The target is a CinA-like protein from Bdellovibrionales.

Target sequence: MSLNNEKLQELIRSLRDQKLTVGFAESCTGGALSAFLTEQPGVSDIFLGSVVSYSNEAKVDLLGVRRDTLMQEGAVSETVARQMAHGVRRQLKTDWSVAITGIAGPTGGTPSKPVGTVCFAIAGPGFEDSRKELFSGDRKSIQMTSVDYAVAWLKEVLDKK

Starting minibinder sequence: SNKEIVEELMKIYENLLMILVYAPDDEEAKREADEIRDRIAELMDKLPSRDAEYFLIRAEEAREASIELYAAVH

A model of the two together, with the target as the first chain:
Amino acid sequence: MSLNNEKLQELIRSLRDQKLTVGFAESCTGGALSAFLTEQPGVSDIFLGSVVSYSNEAKVDLLGVRRDTLMQEGAVSETVARQMAHGVRRQLKTDWSVAITGIAGPTGGTPSKPVGTVCFAIAGPGFEDSRKELFSGDRKSIQMTSVDYAVAWLKEVLDKK
Amino acid sequence: SNKEIVEELMKIYENLLMILVYAPDDEEAKREADEIRDRIAELMDKLPSRDAEYFLIRAEEAREASIELYAAVH
């Protein structure tokens, strides 16, 4: 499986042309989105960093995710993804942020949130949105699809602004 | 102790879930649910991260069971 390098380069160019910065809040992807971006040399002008908040308490402590939201909806939810995106944007002072939280498997799925359930959020100036997707495949495929999805969706959002 | 706090959290969280399953529209039950939410927040603030994480993981399991129960009742 290969990630979409063309879309990534389009995203980087769009951010660079507009002089915008981005940061990521990752969970189930373990830093793979950040790693994908930083494979491109010279991105420090648009990429300020990321937080990999794997546990619930890391989401609370590092990103300001609310414990009552975690209790009521679980970590894999659009509400938590939105809180993660806002948290990393605030902490890193980026223009834009993307958050990913999901169940890459092979374990951890539930009837209401099967393996492959991944929530995303994007936050930016005057913008907030979230999505919930269900991806198929093994752990690696779910993680890589999530990375490609995040890149494509942020590019789409930037095109419409 | 932290164990006693977690045990209390599990007990009152289960009570909260039962209110949401069986009496979601009852006004007295709604007020009790709000009191339970406040108590949970208070107890969570007393826990170190490891114990808070343990509770949140266990709460996920309980919430999943309650979703099935809700569907069966309604």
């Amino acid at each position: 499986m290969s990630l979409n390098n063309e879309k990534l380069q389009e995203l980087i160019r769009s951010l660079r042309d507009q002089k915008l910065t981005v940061g990521f809040a990752e969970s189930c992807t373990g830093g793979a989105l950040s790693a994908f971006l930083t494979e491109q040399p010279g991105v420090s002008d648009i990429f300020l960093g990321s937080v990999v908040s794997y546990s619930n308490e890391a989401k609370v402590d590092l990103l300001g995710v609310r414990r009552d939201t975690l209790m009521q909806e679980g970590a894999v939810s659009e509400t938590v993804a939105r809180q993660m995106a806002h948290g990393v944007r605030r902490q890193l002072k980026t223009d834009w942020s993307v958050a990913i939280t999901g169940i890459a498997g092979p374990t951890g799925g539930t009837p209401s949130k099967p393996v492959g359930t991944v929530c995303f959020a994007i936050a930016g100036p005057g913008f907030e949105d979230s999505r919930k997707e269900l991806f198929s495949g093994d752990r690696k495929s779910i993680q890589m699809t999530s990375v490609d999805y995040a890149v494509a969706w942020l590019k789409e959002v930037l095109d419409k602004k | 102790s932290n164990k006693e706090i977690v045990e209390e959290l599990m007990k009152i969280y289960e009570n909260l879930l039962m209110i949401l399953v069986y009496a979601p529209d009852d006004e007295e039950a709604k007020r009790e649910a709000d009191e339970i939410r406040d108590r949970i927040a208070e107890l969570m603030d007393k826990l170190p991260s490891r114990d808070a994480e343990y509770f949140l993981i266990r709460a996920e399991e309980a919430r999943e069971a309650s979703i099935e129960l809700y569907a069966a009742v309604h």

All structures and outcomes here are computed predictions, and none has been measured in an experiment.

The first design puts aspartate in place of Met44, in the binder's second helix, and is predicted to destabilize the complex greatly. Met44 lies against target Arg67, whereas the edited binder cannot be placed reliably on the target. Although aspartate could in principle pair with arginine, this position probably needs a longer, nonpolar side chain to cover the arginine's hydrocarbon stem. Met44 stays.

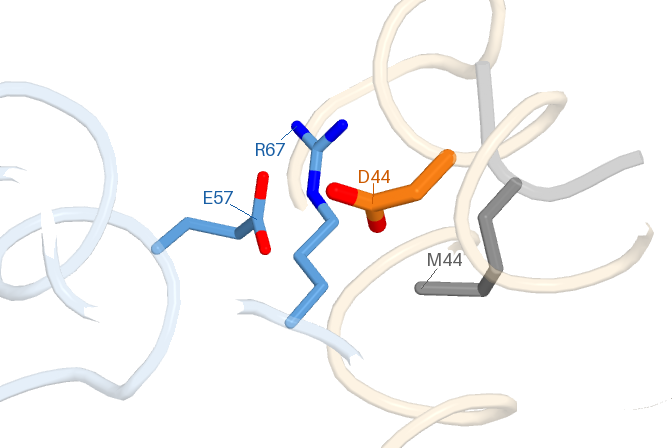
Aspartate (orange) in place of Met44 (gray), overlaid on the parent's pose, with target Glu57 and Arg67 (blue). In every panel, a dashed line is a polar contact in that particular model; the text follows the consensus of the predictions, so the two can differ.

Methionine in place of Ile40, also in the second helix, leaves predicted stability about the same. Both side chains rest against target Met71, which suggests that a branched or a flexible hydrophobic residue can serve here. The starting binder remains the parent sequence.

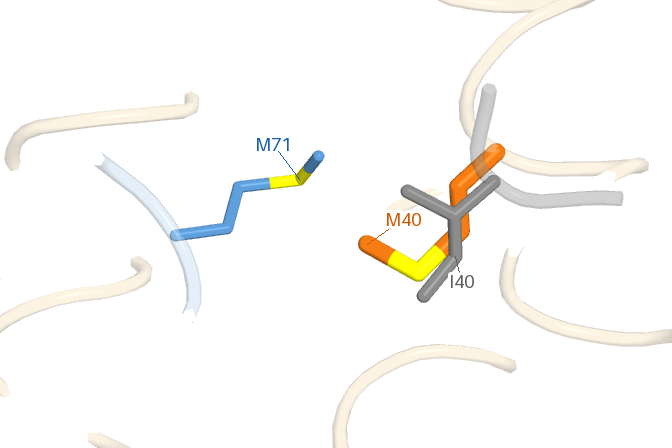
Methionine in place of Ile40, with target Met71.

Serine in place of Ala52, in the third helix, is predicted to stabilize the complex substantially. Alanine only sits against target Glu57; serine keeps that contact and adds a hydrogen bond, a plausible source of the gain for little extra bulk. The surrounding interface shifts too. Binder Arg37 meets target Met71 and Gln72, and binder Asp38 approaches the similarly charged target Asp68. Meanwhile, binder Tyr13 loses its hydrogen bond to the Met71 backbone, Phe55 leaves Met71, and Ser49 draws away from Glu57. This design becomes the parent sequence.

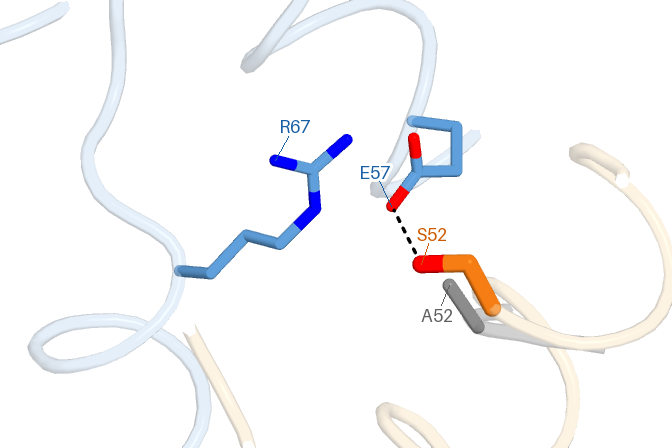
Serine in place of Ala52, with target Glu57 and Arg67.

The next design spans all three helices, with glutamine in place of Met10, glutamine in place of Arg37, proline in place of Asp45 and alanine in place of Ser49. It is predicted to destabilize the complex severely. In the parent, Met10 and Ser49 only graze the target, but Arg37 contacts target Asp68, Met71 and Gln72, and Asp45 forms a salt bridge with target Arg67. Proline cannot make that bridge and tends to break helices. It is a reasonable suspect, though the edits come together and yield no dependable structure. None is kept.

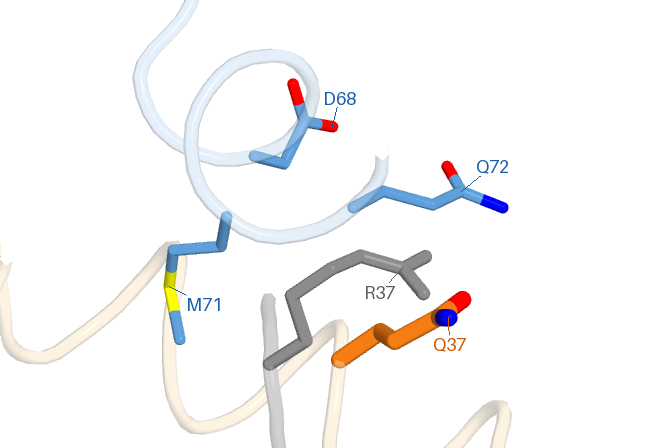
Glutamine in place of Arg37, overlaid on the parent's pose, with target Asp68, Met71 and Gln72.

Isoleucine in place of Glu35 and leucine in place of Met44, in the second helix, join lysine in place of Arg50 and asparagine in place of Glu60, in the third. Together they are predicted to stabilize the complex. Leucine preserves the nonpolar contact with target Arg67, while positions 35 and 50 have no consistent partner before or after. Glu60 brushes target Gly74 and Lys113, and Asn60 only Gly74. Elsewhere, binder Asp45 settles against Arg67 and binder Ser49 returns to target Glu57. These small shifts single out no edit, and all four enter the parent sequence.

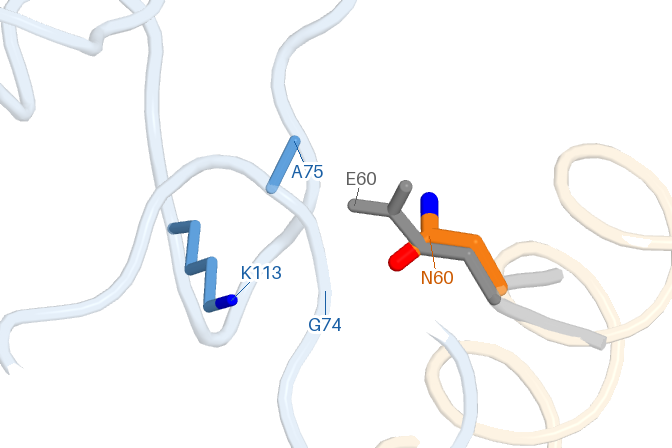
Asparagine in place of Glu60, with target Gly74, Ala75 and Lys113.

With tryptophan in place of Tyr13, in the first helix, the complex is predicted to be strongly destabilized. Tyrosine leans on target Met71 in the parent, and the new design finds no convincing position on the target. Both aromatic rings generally pair well with methionine, so the contacts do not explain the loss. The parent sequence is unchanged.

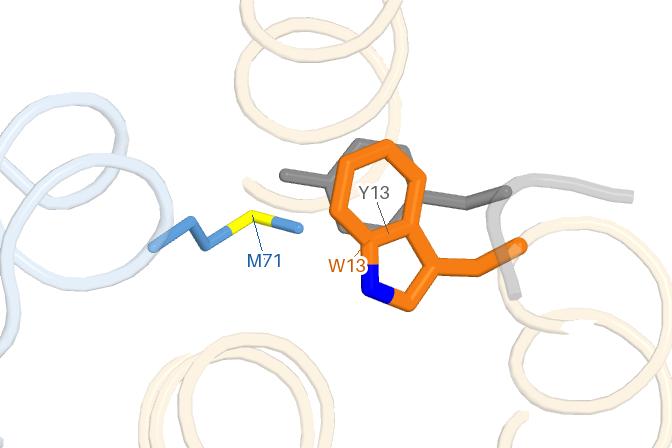
Tryptophan in place of Tyr13, overlaid on the parent's pose, with target Met71.

Another design combines asparagine in place of Asp38, glutamine in place of Leu44, glutamine in place of Arg63 and aspartate in place of Glu64. The set is predicted to destabilize the complex greatly, leaving its geometry uncertain. In the parent's third helix, Arg63 hydrogen-bonds to the backbone of target Met71 and Glu73, and Glu64 to target Thr110 and Ser112. Shorter side chains may miss these partners, and a polar residue at 44 may cover target Arg67 poorly. Any relief of the repulsion between Asp38 and target Asp68 fails to compensate. The edits are dropped.

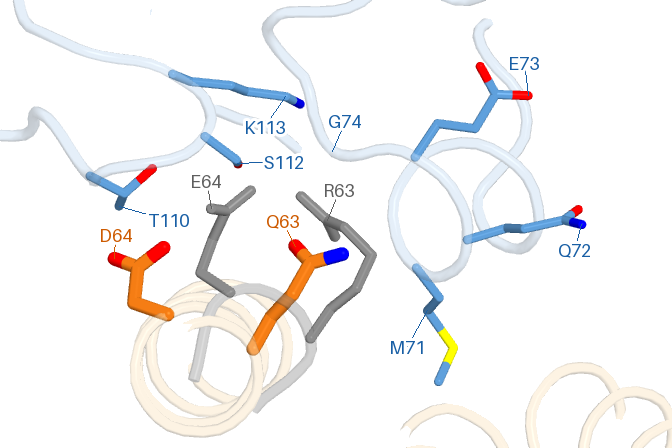
Glutamine in place of Arg63 and aspartate in place of Glu64, overlaid on the parent's pose, with target residues including Met71, Glu73, Thr110 and Ser112.

Tryptophan in place of Tyr13, paired with lysine in place of Asp38 in the second helix, is predicted to stabilize the complex. Tryptophan takes over the contact with target Met71, and lysine lies against target Asp68, where two negative charges had been close. Binder Arg37 gains a salt bridge to Asp68, and binder Phe55 regains Met71 as Ala59 loses it. Tryptophan alone fares badly in the same parent, so Lys38 makes the difference, probably by improving the local charge balance. Whether tryptophan itself helps is unresolved. Both edits are carried forward.

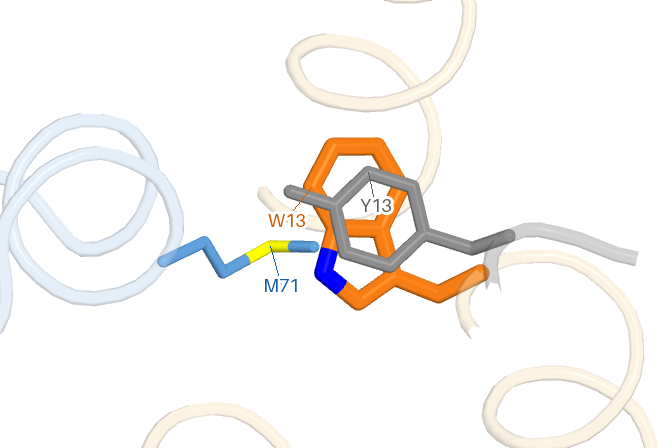
Tryptophan in place of Tyr13, with target Met71.

Histidine in place of Ser49 and tryptophan in place of Glu64, both in the third helix, are predicted to destabilize the complex sharply. The parent's Ser49 touches target Glu57 and its Glu64 bonds to target Thr110 and Ser112, but the new contacts cannot be assigned with confidence. A bulky ring seems a poor substitute for a carboxylate at this polar loop, although histidine may share the blame. Neither is retained.

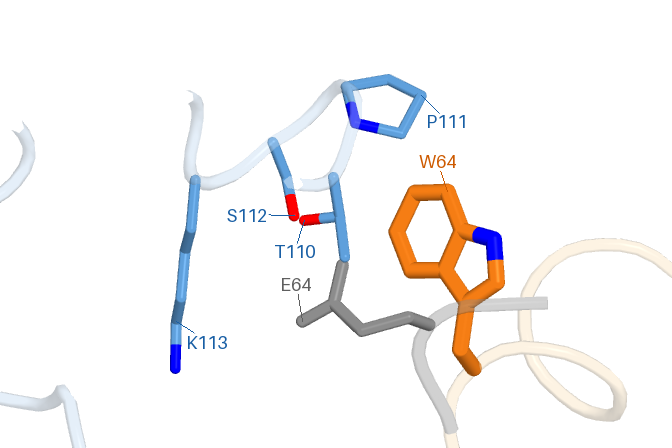
Tryptophan in place of Glu64, with target Thr110, Pro111, Ser112 and Lys113.

For glutamate in place of Asp45 with glutamine in place of Glu64, the prediction is a large destabilization, and no reliable arrangement emerges. The first edit lengthens the acid that pairs with target Arg67; the second removes the charge facing target Thr110 and Ser112. Either could upset a closely fitted polar contact, and their effects cannot be separated. The parent sequence stands.

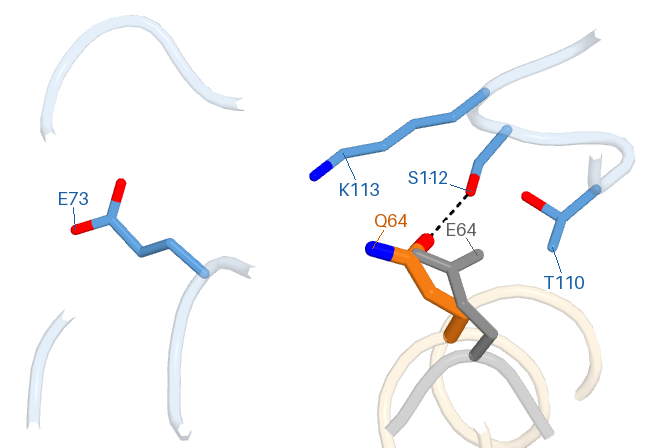
Glutamine in place of Glu64, with target Glu73, Thr110, Ser112 and Lys113.

Glutamine in place of Glu53, in the third helix, is predicted to destabilize the complex greatly. Glutamate touches target Ser55 and hydrogen-bonds to the backbone of target Asn56 and Glu57, as well as to the Asn56 side chain. Glutamine keeps the backbone bonds but loses the side-chain bond and the Ser55 contact, and binder Asp45 sits less closely on target Arg67. Asn56 and Glu57 begin a helix, where exposed backbone NH groups likely favor a negative charge over a neutral amide. Glu53 stays.

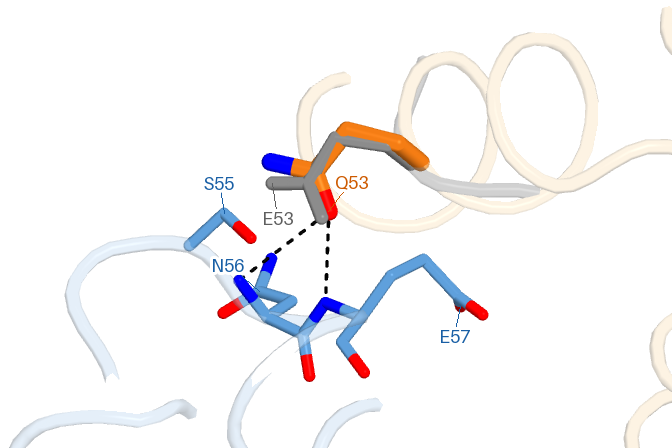
Glutamine in place of Glu53, with target Ser55, Asn56 and Glu57.

A design with asparagine in place of Leu56 and glutamate in place of Arg63, both in the third helix, is predicted to destabilize the complex severely. In the parent, Leu56 nestles against target Asn56 and Leu70, and Arg63 donates a hydrogen bond to the target Glu73 backbone. The edited binder has no well-defined placement. Glutamate might suit nearby target Lys113, but it cannot donate that bond, and asparagine gives up leucine's nonpolar surface, so either edit could be responsible. Both are discarded.

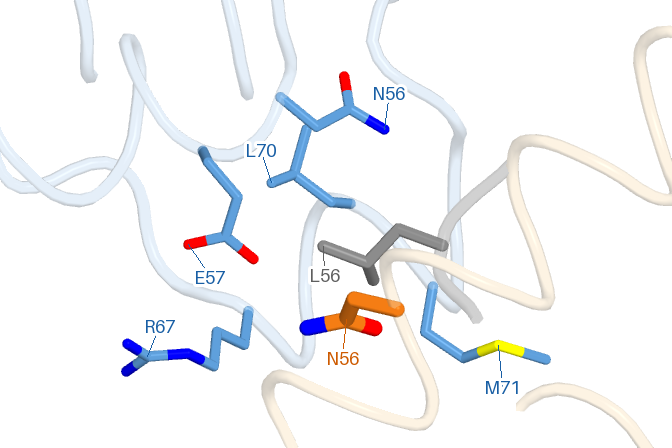
Asparagine in place of binder Leu56, with target Asn56, Glu57, Arg67, Leu70 and Met71.

On its own, aspartate in place of Glu64 is predicted to destabilize the complex. Aspartate still touches target Thr110 but loses glutamate's hydrogen bonds to Thr110 and Ser112, and binder Arg63 loses its bond to the target Glu73 backbone. Since the charge is unchanged, the likely cause is reach: aspartate is one carbon shorter. The parent sequence keeps Glu64.

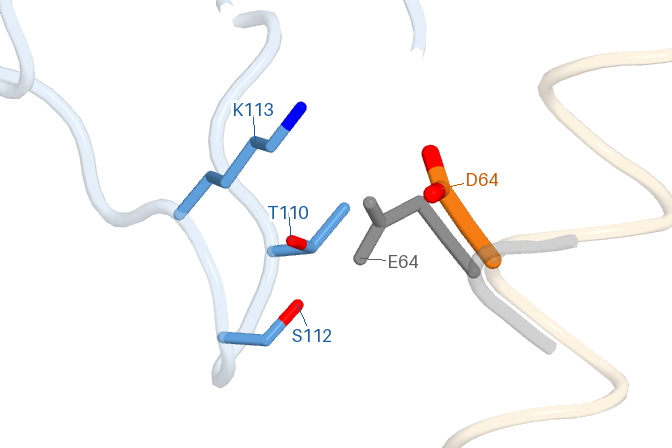
Aspartate in place of Glu64, with target Thr110, Ser112 and Lys113.

Phenylalanine in place of Arg37, with asparagine in place of Leu56, is predicted to destabilize the complex strongly. No trustworthy structure results, but phenylalanine cannot reproduce arginine's salt bridge to target Asp68, and asparagine is a poor match for target Leu70. Both designs carrying asparagine at binder position 56 fare badly, which hints that leucine matters without isolating it. Neither edit is adopted.

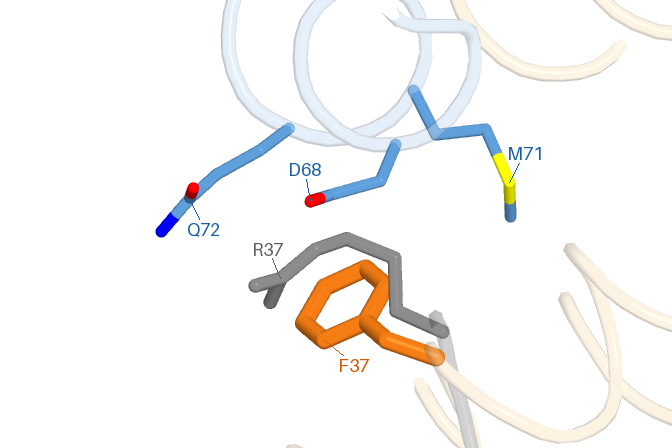
Phenylalanine in place of Arg37, overlaid on the parent's pose, with target Asp68, Met71 and Gln72.

Isoleucine in place of Trp13 brings a large predicted destabilization. Tryptophan lies against target Met71, and with isoleucine the binder's position becomes uncertain. Hydrophobic character alone appears insufficient here, perhaps because a short, branched side chain cannot reach Met71 from the first helix. Trp13 remains.

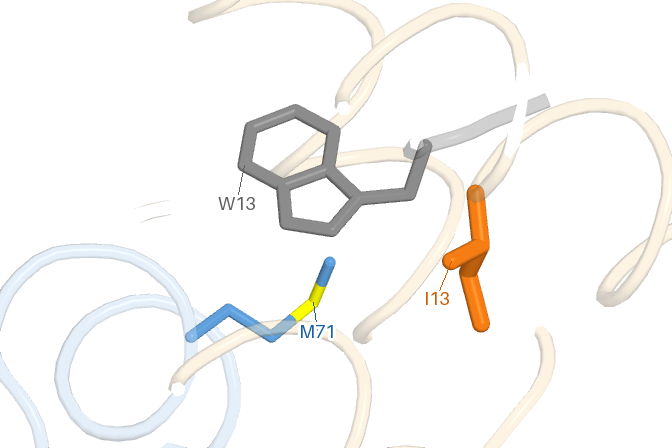
Isoleucine in place of Trp13, overlaid on the parent's pose, with target Met71.

Arginine in place of Ser49, early in the third helix, is predicted to leave stability essentially unchanged. Where serine simply touches target Glu57, arginine forms salt bridges with target Glu57 and Asp61. However, it also approaches the positive target Arg67, binder Ser52 loses a hydrogen bond to that residue, and binder Arg37 loses its bridge to target Asp68. Gains and losses seem to cancel, and Ser49 is kept.

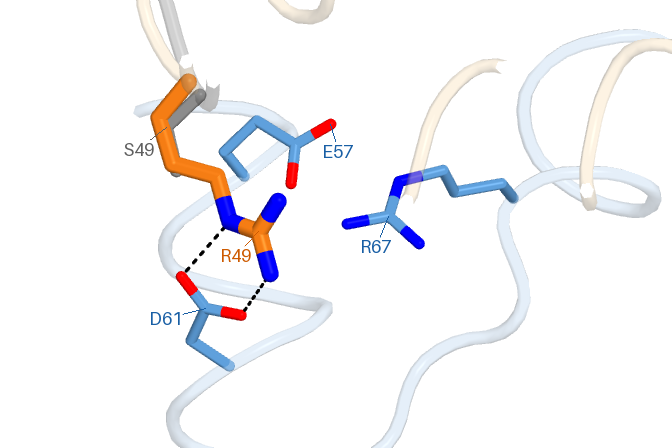
Arginine in place of Ser49, with target Glu57, Asp61 and Arg67.

The best design carries Trp13, Ile35, Lys38, Leu44, Lys50, Ser52 and Asn60. Its interface is modelled with confidence, and its complex is predicted to be far more stable than the starting one.

Final sequence: SNKEIVEELMKIWENLLMILVYAPDDEEAKREADIIRKRIAELLDKLPSKDSEYFLIRANEAREASIELYAAVH

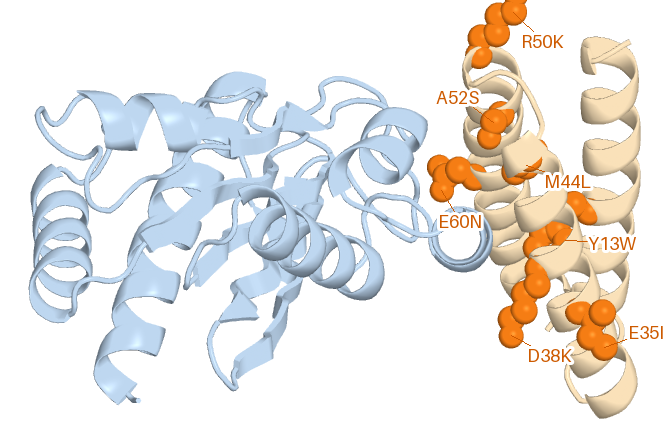
The final complex, with the target pale blue, the binder pale orange and side chains that differ from the start as orange spheres.

Against this target, the predictions favor precisely placed polar groups on the binder's third helix: glutamate at 53 for target Asn56 and Glu57, serine at 52 for Glu57 and Arg67, and glutamate at 64 to reach Thr110 and Ser112. They also favor nonpolar cover, with leucine or methionine at 44 against target Arg67, and isoleucine or methionine at 40 plus an aromatic ring at 13 against target Met71. Tryptophan at 13 is favored only alongside Lys38, which faces the acidic target Asp68. Binder Arg37, Asp45, Leu56 and Arg63 look worth keeping, though they were changed only in combinations.

The predictions argue against neutralizing Glu53, shortening Glu64, or placing aspartate at 44 or isoleucine at 13. Extra salt bridges, as at position 49, need not improve predicted stability when existing contacts are lost in exchange.